# Side chains at a minibinder's interface with Gsp

The target was Gsp, a bacterial 4′-phosphopantetheinyl transferase (gramicidin synthetase-activating enzyme).

Target sequence: MTLTFQNKSFINTLTSKPGIIIWYSRIPDILRSIVSNSKYHHIRPQANEIFKKEDFICPVFSKEEINTINGFKALKKQIEWISGRYLIKQMVQHIFLKTTPLDHITLSYLDQGAPYVTNCPDIPISLSHSNDYTTVACCKNKHQTIGIDIEKITKKPDIFFLKTAFTQNEILNLKDNAAHIFKNWTIKEAYLKYIKKGFNESLHKVEVINNEIVHNQKKINVDVYSTFLNEYVLSLISD

Starting minibinder sequence: MAEKYWKAIDEIMKKYDLPPEEAARPLGLFVTLIEEKEAEIKANPNNEEAKAMLKYLQEKFDELVVEYKKELDGEIN

Here is the predicted structure of the unmutated complex.
Amino acid sequence: MTLTFQNKSFINTLTSKPGIIIWYSRIPDILRSIVSNSKYHHIRPQANEIFKKEDFICPVFSKEEINTINGFKALKKQIEWISGRYLIKQMVQHIFLKTTPLDHITLSYLDQGAPYVTNCPDIPISLSHSNDYTTVACCKNKHQTIGIDIEKITKKPDIFFLKTAFTQNEILNLKDNAAHIFKNWTIKEAYLKYIKKGFNESLHKVEVINNEIVHNQKKINVDVYSTFLNEYVLSLISD
Amino acid sequence: MAEKYWKAIDEIMKKYDLPPEEAARPLGLFVTLIEEKEAEIKANPNNEEAKAMLKYLQEKFDELVVEYKKELDGEIN
Repeated sequence: MTLTFQNKSFINTLTSKPGIIIWYSRIPDILRSIVSNSKYHHIRPQANEIFKKEDFICPVFSKEEINTINGFKALKKQIEWISGRYLIKQMVQHIFLKTTPLDHITLSYLDQGAPYVTNCPDIPISLSHSNDYTTVACCKNKHQTIGIDIEKITKKPDIFFLKTAFTQNEILNLKDNAAHIFKNWTIKEAYLKYIKKGFNESLHKVEVINNEIVHNQKKINVDVYSTFLNEYVLSLISD
Repeated sequence: MAEKYWKAIDEIMKKYDLPPEEAARPLGLFVTLIEEKEAEIKANPNNEEAKAMLKYLQEKFDELVVEYKKELDGEIN
């Protein structure tokens, strides 16, 4: 029986503009959904153990993916990986691969590290996670490019974070409040994912001022989308 | 030269079988900043601000590698 996406109350949907779809969800809710289809009802201490059990058959992950999951030593990294793959597979199945089983939808990476879905490699995707949230995005128009970032808004960053993350021009234009600082940070991170250069681009060659992006002293013509979700800010860059 | 920092990132990614974009991105971004400061100092050996920032970035990178490896090994929760 092919497992298809059904509406799930814990997956939230946003649209920055027509043709771009954003899903976000709490990681604990994703894990609880995975575990509820088994005879094991305890999710937090047992994520490592759930996927190692011989009689547990996960309809979401292939055998090779389960081996990857079982290879994580840090629980935090394991659940972030599970949650991101869970969301992107569900999204891609729901929108593009409606009859493909979830465990047959796989991801790989371009040379510069950007992820793609091997089953439909021309569909733009982007993923991000922060604390208890994970987000995924796709674009129906294969000629567009996207990048997404989500960050929990925490205490106002110290001078170290500001000097690491931002140029002097950006620092002079930042408002003295955490929400504004993290919003600008997520826009910059989303843009760096959008250009898909991996480690080959410097944080200080990109400036975000008043929702405009300047890269190597050239204004970049892209759509900048940002929204606040309680304690989080989510930003998406698209053509 | 920043080659030793890129090698450290490659070793971590291989040892822990990590996806490239999400797993090592903070470390790689630090290395690009290190490379920039090295170039600035080469162009102007009297740039004391660049020297101070380079020293800071190198020390922070070393700290981040140690903390990241501890997290990946399950020593930090």

Every structure and change in binding described here was predicted, not measured.

## The loop after helix 1, and helix 3

In the first trial, the A24L variant was predicted to bind about as tightly as the starting design, which remained the current lead. Neither could be placed reliably on Gsp, so there were no contacts by which to judge the larger side chain in this binder loop.

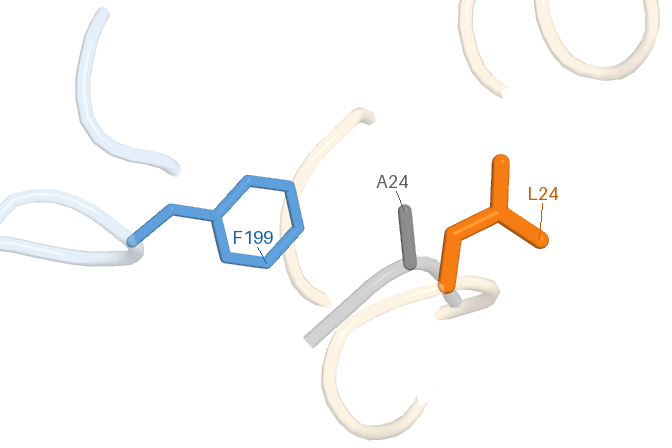
A24L near target Phe199, with the old side chain in gray, the new one in orange and the target in blue. Dashes in these pictures mark polar contacts in a single prediction; the text follows the consensus of the predictions, so the two can differ.

Carrying E21D+A24P, the modelled complex appeared more stable, and this variant became the current lead. The binder now had a defined pose. Its Asp21 formed a salt bridge with target Arg85 and lay against target Tyr109, to which it also hydrogen-bonded, while its Pro24 grazed target Phe199. The shorter acid may have fitted that polar site better, and proline may have stiffened the loop, but the two effects could not be separated.

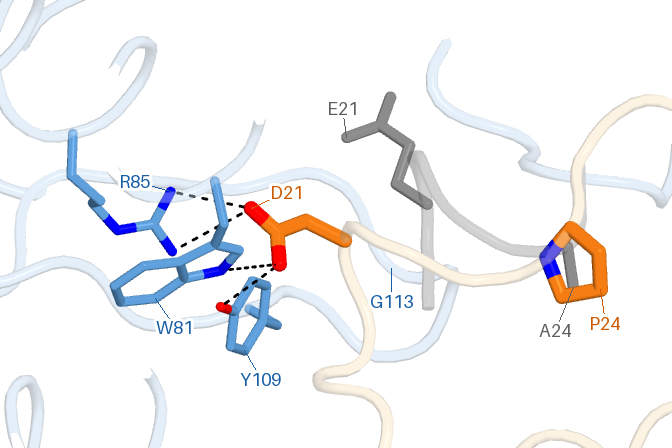
E21D+A24P with target Trp81, Arg85 and Tyr109, the old binder superimposed on the new pose.

The predicted outcome of Y68Q was no real change in binding, and the swap was not kept. Tyrosine and glutamine at this helix 3 position both merely brushed target Lys77, so the ring probably contributed little. Binder Thr32 lost its hydrogen bond to the backbone of target Phe199, at no evident cost.

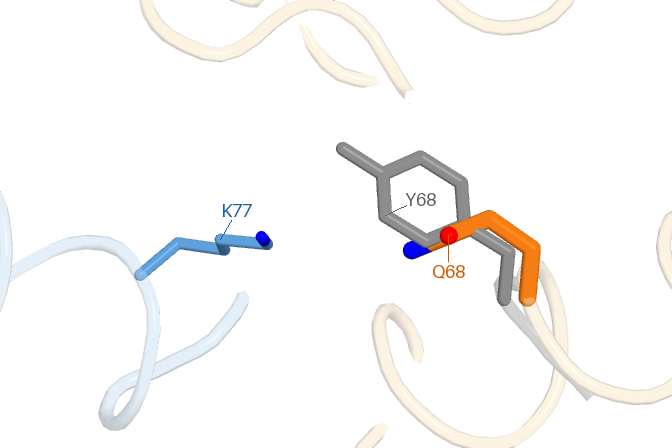
Y68Q beside target Lys77.

E22Q was computed to be neutral for binding, leaving the current lead in place. Binder Glu22 had formed a salt bridge with target Lys77 but also sat near the like charge of target Glu80. Glutamine removed both interactions while still resting on target Phe72 and Trp81. The lost attraction and the relieved repulsion may have roughly cancelled.

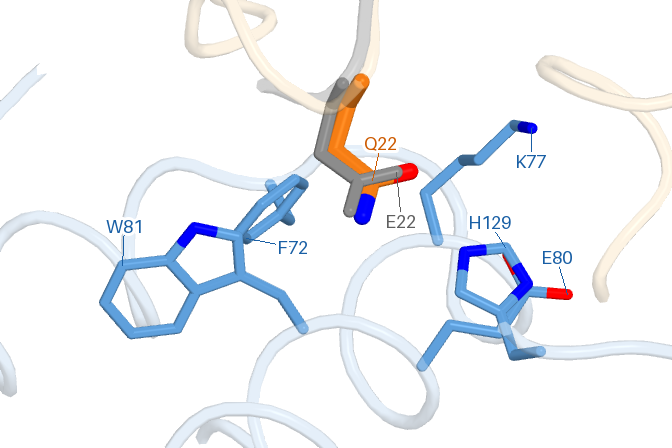
E22Q among target Phe72, Lys77, Glu80, Trp81 and His129.

Relative to the current lead, L72P was predicted to disfavor complex formation, and it was dropped. Binder Leu72 had leaned on target Lys77, and with proline the binder had no reliable pose. Proline lacks a backbone amide hydrogen and may have distorted helix 3, besides removing the leucine's packing surface.

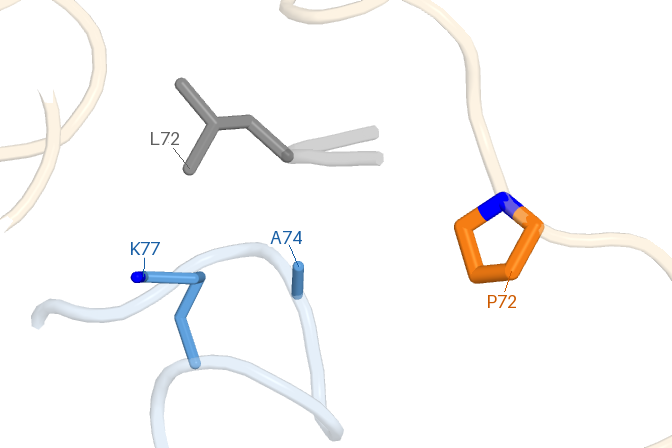
L72P overlaid on the earlier pose, by target Ala74 and Lys77.

The D17G variant was predicted to bind far more tightly and became the current lead. Binder Asp17 had no lasting target contact, and glycine only skimmed target Gly71, Phe72 and Lys73. The telling changes lay elsewhere: binder Tyr16 gained a backbone-to-backbone hydrogen bond with target Lys73, binder Leu18 reached target Lys77, and binder Leu72 met target Ala74. Glycine allows backbone angles that other residues resist, which plausibly let the loop settle against the target.

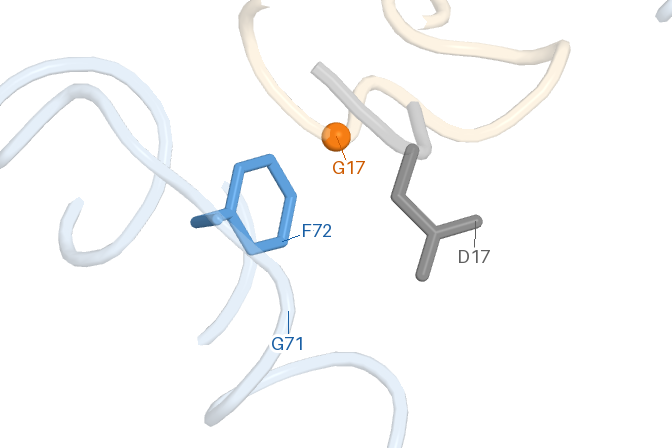
D17G next to target Gly71 and Phe72.

## Helix 2, the adjoining loop and the C-terminal tail

With L29Y+T32F, the modelled complex appeared less stable, and the pair was set aside. In binder helix 2, Leu29 had touched target Leu203; tyrosine added target Trp185, Leu192 and Glu189, hydrogen-bonding to the last. Binder Phe32 spread across target residues Phe199 to Ser202, where threonine had rested on Phe199. Binder Glu36 and Asp73 also gained polar contacts, but binder Tyr16, Leu18 and Asp21 each lost an interaction. Extra contact along the helix may have come at the loop's expense.

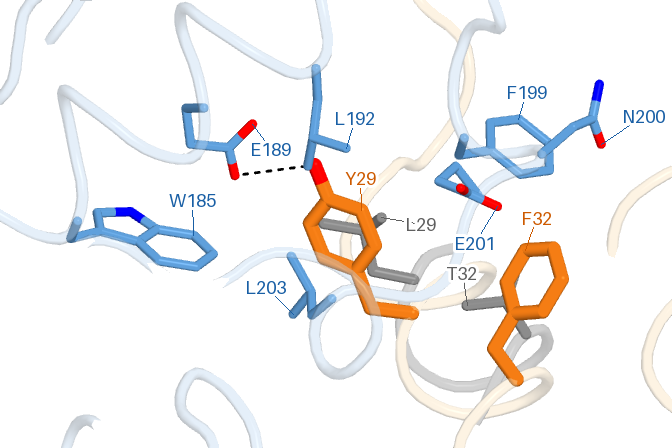
L29Y+T32F with target Trp185, Glu189, Leu192, Phe199 and Leu203.

The outcome of G17D+I76V was a predicted loss of binding, so neither swap was kept. Binder Asp17 retained only a light touch on target Gly71, and in the tail, valine lost the isoleucine's contact with target Lys73. The hydrogen bonds from binder Tyr16 to target Lys73 and from binder Asp21 to target Trp81 also disappeared. This fitted the earlier preference for glycine, although the shorter tail residue could have contributed.

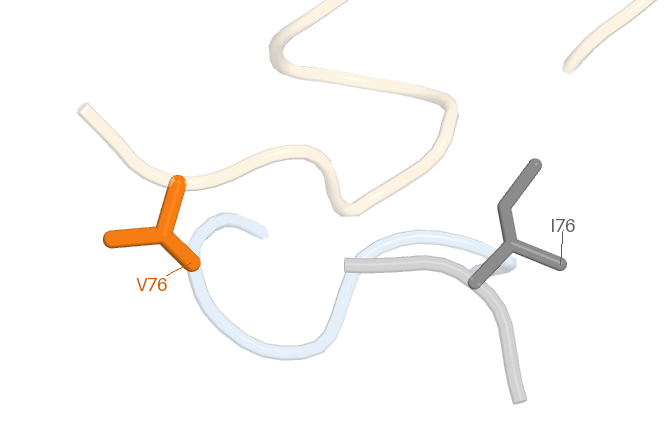
I76V, with the old binder superimposed on the new pose and no target residue near enough to draw.

D21A was computed to be strongly unfavorable for binding and was discarded. Binder Asp21 had hydrogen-bonded to target Trp81 and Tyr109 and paired with target Arg85. A methyl group can do none of this, and the variant could not be placed with confidence, suggesting that the carboxylate anchored the loop.

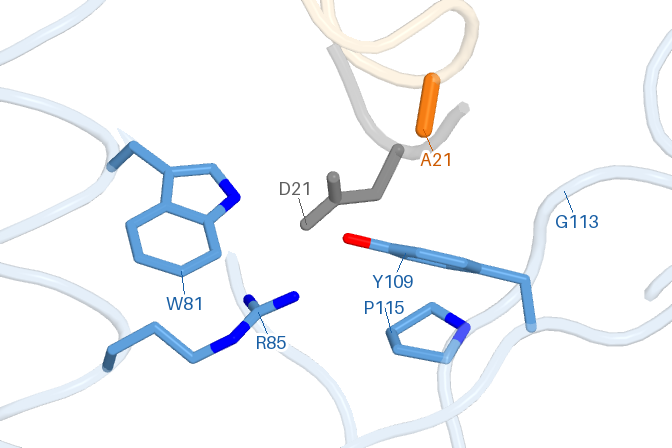
D21A overlaid on the earlier pose, with target Trp81, Arg85 and Tyr109.

Against the current lead, G17I+G28W seemed in the prediction to disfavor complex formation heavily, and both glycines stayed. Each had made only glancing contacts. Binder Ile17 now pressed on target Lys73, and binder Trp28 on target Phe199 and Leu203. However, binder Tyr16 lost its backbone hydrogen bond, and the loop traded contacts with target Thr68 and Phe72 for others with Tyr109 and His129. Bulk at either position may have spoiled the close fit.

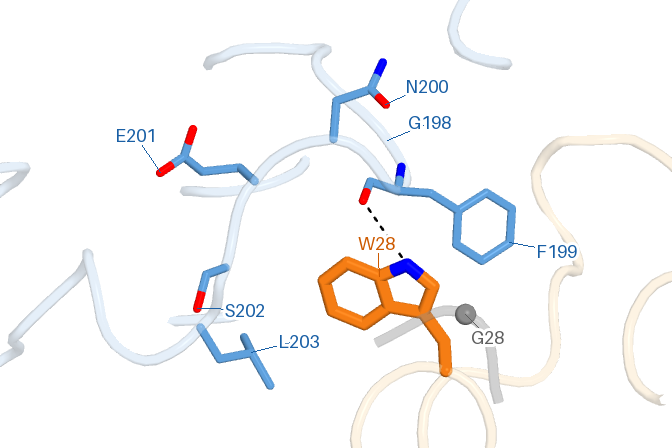
G28W beside the target stretch from Gly198 to Leu203.

The L18H variant was predicted to bind far less tightly and was not carried forward. Histidine touched target Phe72 and Lys77, as leucine had, but the pose shifted. Binder Tyr16 lost its backbone bond, and binder Pro19 left target Thr68 and Phe72. A flat, polar ring was probably a poor substitute for leucine against a phenyl group and the hydrocarbon stem of a lysine.

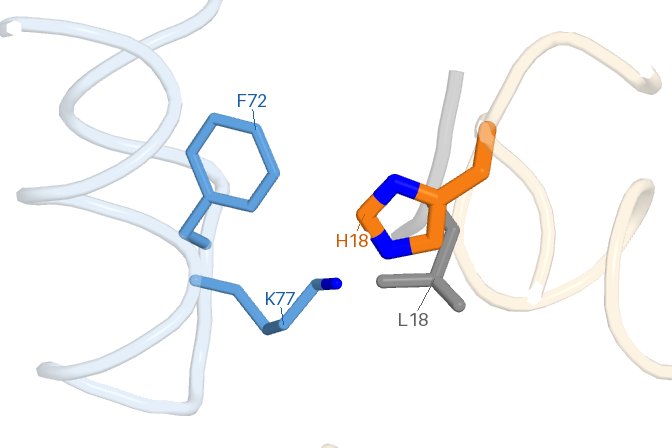
L18H against target Phe72 and Lys77.

Carrying R25P, the modelled complex appeared much less stable, so the current lead stood. Binder Arg25 had made a salt bridge with target Glu189 and lain against target Phe199, whereas the proline variant had no dependable pose. Loss of the charge and strain in helix 2 were both plausible causes.

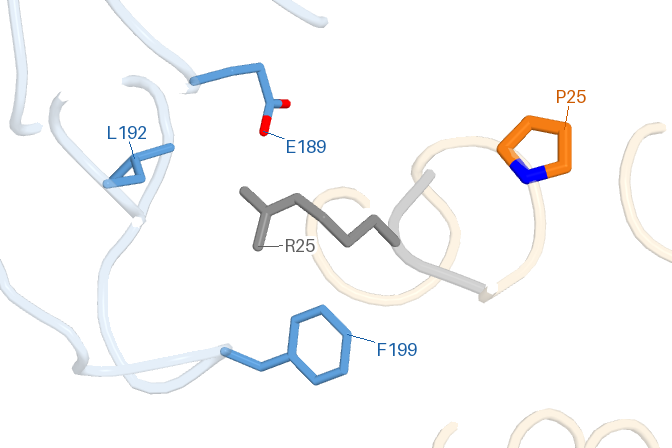
R25P overlaid on the earlier pose, near target Glu189, Leu192 and Phe199.

The outcome of L29Y alone was a large predicted gain in binding, making this variant the current lead. Where leucine had reached only target Leu203, tyrosine also engaged target Trp185, Glu189, Leu192 and Phe199, with a hydrogen bond to Glu189. A ring tipped with a hydroxyl seemed well suited to a largely hydrophobic site containing an acid. Binder Glu71 and Glu75 each lost a contact, but the loop kept its hold. In hindsight, T32F was the likely liability in the earlier pair.

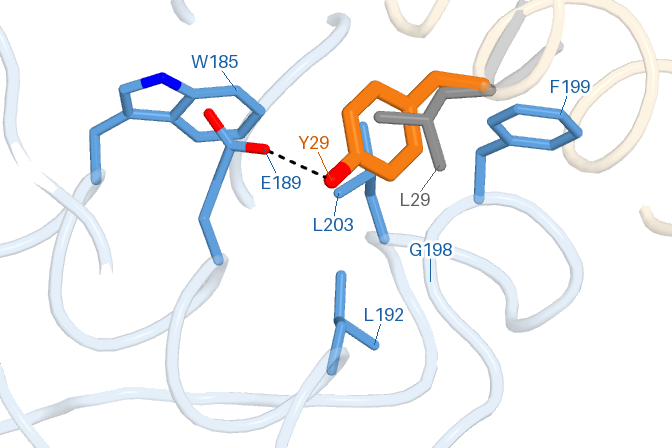
L29Y among target Trp185, Glu189, Leu192, Phe199 and Leu203.

R25E+L33F was computed to be unfavorable for binding and was dropped. Binder Glu25 still touched target Phe199, but the salt bridge with target Glu189 gave way to two neighboring negative charges. Binder Phe33 kept the leucine's contacts with target Thr164 and His204 and added Leu203, while binder Phe30 and Lys60 reached target Phe160. Repulsion may have outweighed the added packing, though neither swap was tested alone.

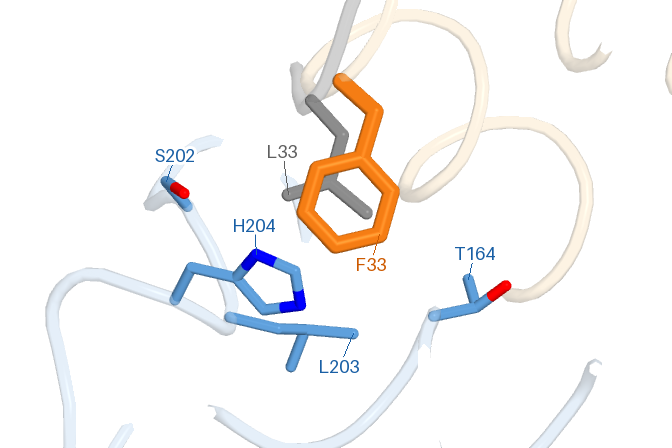
L33F with target Thr164, Ser202, Leu203 and His204.

Relative to the current lead, P20M was predicted to disfavor complex formation sharply, and proline was retained. Binder Pro20 had sat against target Tyr109, and with methionine no trustworthy pose emerged. Proline packs well on aromatic rings, and its rigidity may also have positioned the binder's adjacent Asp21.

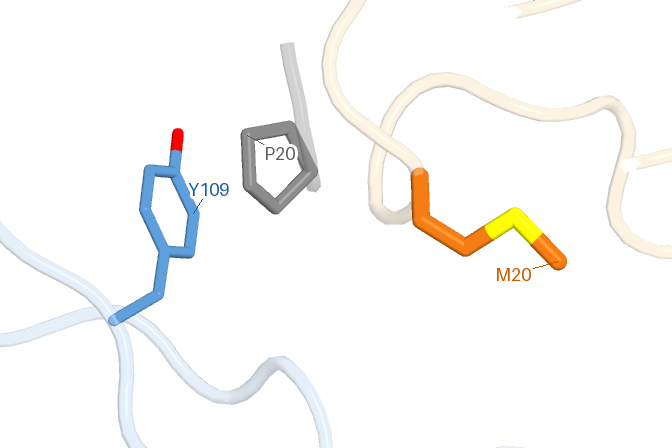
P20M beside target Tyr109.

The R25K variant was expected to bind about as tightly as the current lead and did not replace it. Lysine reproduced the arginine's salt bridge with target Glu189, its contact with target Phe199 and its proximity to the like charge of target Lys193. A long, positively charged side chain seemed sufficient here.

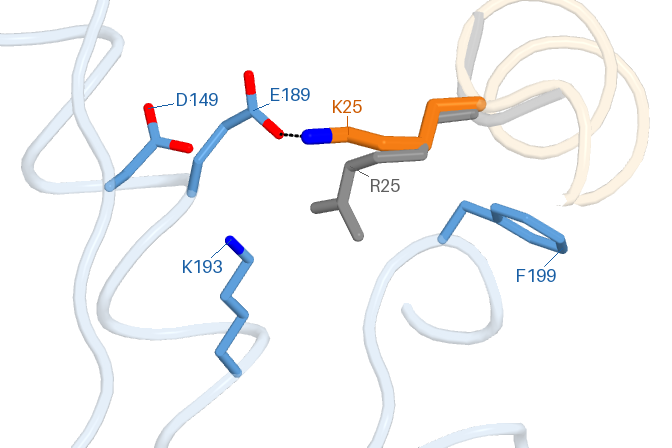
R25K among target Asp149, Glu189, Lys193 and Phe199.

With K37G, the modelled complex appeared less stable, and the swap was rejected. Binder Lys37 had only grazed target His204, and glycine made no persistent contact, a difference that hardly explained the result. Glycine may instead have loosened helix 2. Among other rearrangements, binder Thr32 left target Glu201 and binder Tyr16 lost its packing against target Lys73.

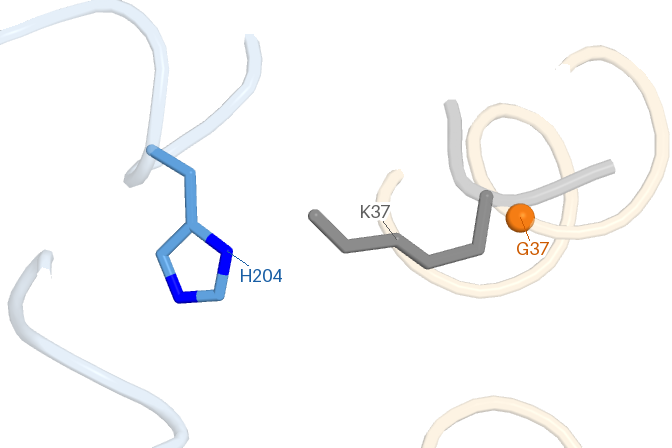
K37G near target His204.

The predicted outcome of G17D alone was a loss of binding, so glycine stayed. Aspartate replaced the glycine's light contacts with a salt bridge to target Lys73, yet binder Pro19 came away from target Thr68 and binder Glu22 from target Phe72. As in the earlier trials at this position, the loop's fit seemed to matter more than anything a side chain added.

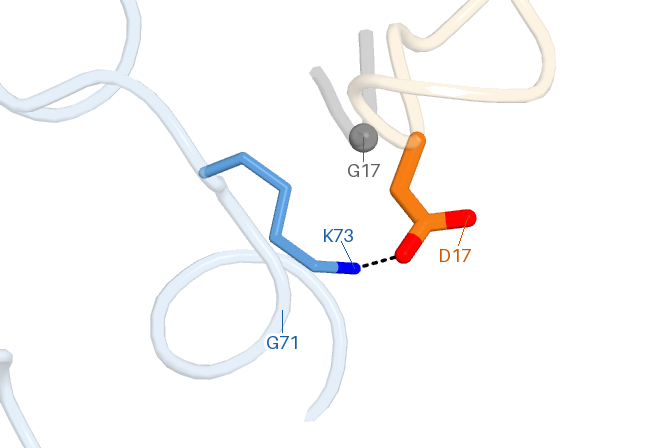
G17D beside target Gly71 and Lys73.

## The whole interface

The best design overall carried D17G+E21D+A24P+L29Y. It had a confidently modelled interface and was predicted to bind far better than the start.

Final sequence: MAEKYWKAIDEIMKKYGLPPDEAPRPLGYFVTLIEEKEAEIKANPNNEEAKAMLKYLQEKFDELVVEYKKELDGEIN

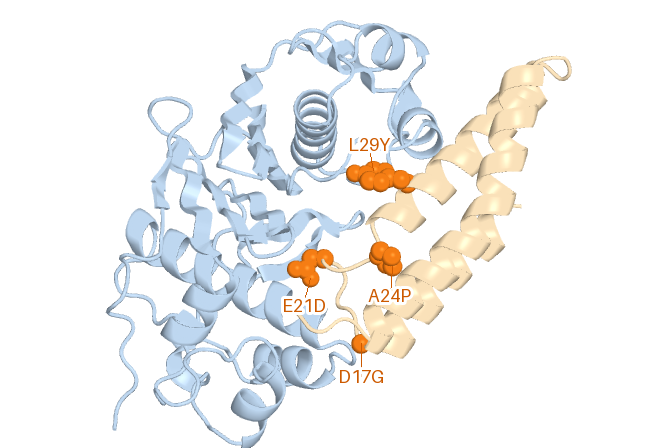
The final complex, with Gsp in pale blue, the binder in pale orange and the side chains that differ from the start as orange spheres.

In the binder's loop, the predictions favored glycine at 17, a hydrophobic leucine at 18 against target Phe72 and Lys77, proline at 20 against target Tyr109, and aspartate at 21 to engage target Trp81, Arg85 and Tyr109. Binder position 22 accepted either glutamate or glutamine, while the separate value of binder Pro24 remained unknown.

On binder helix 2, they favored arginine or lysine at 25, opposite target Glu189, and tyrosine at 29 to hydrogen-bond with the same acid and cover its hydrophobic neighbors. They also favored keeping binder Thr32, which bonded to the backbone of target Phe199. Binder helix 3 lent support through Leu72, against target Ala74 and Lys77.

The predictions argued against replacing binder Gly17, Leu18, Pro20 or Asp21, and against proline at 25 or 72, glycine at 37, and phenylalanine at 32 alongside Tyr29. Tryptophan at 28 and an acid at 25 were suspect too, though each was seen only in a pair. Added contacts tended not to improve predicted binding when the loop gave up its own.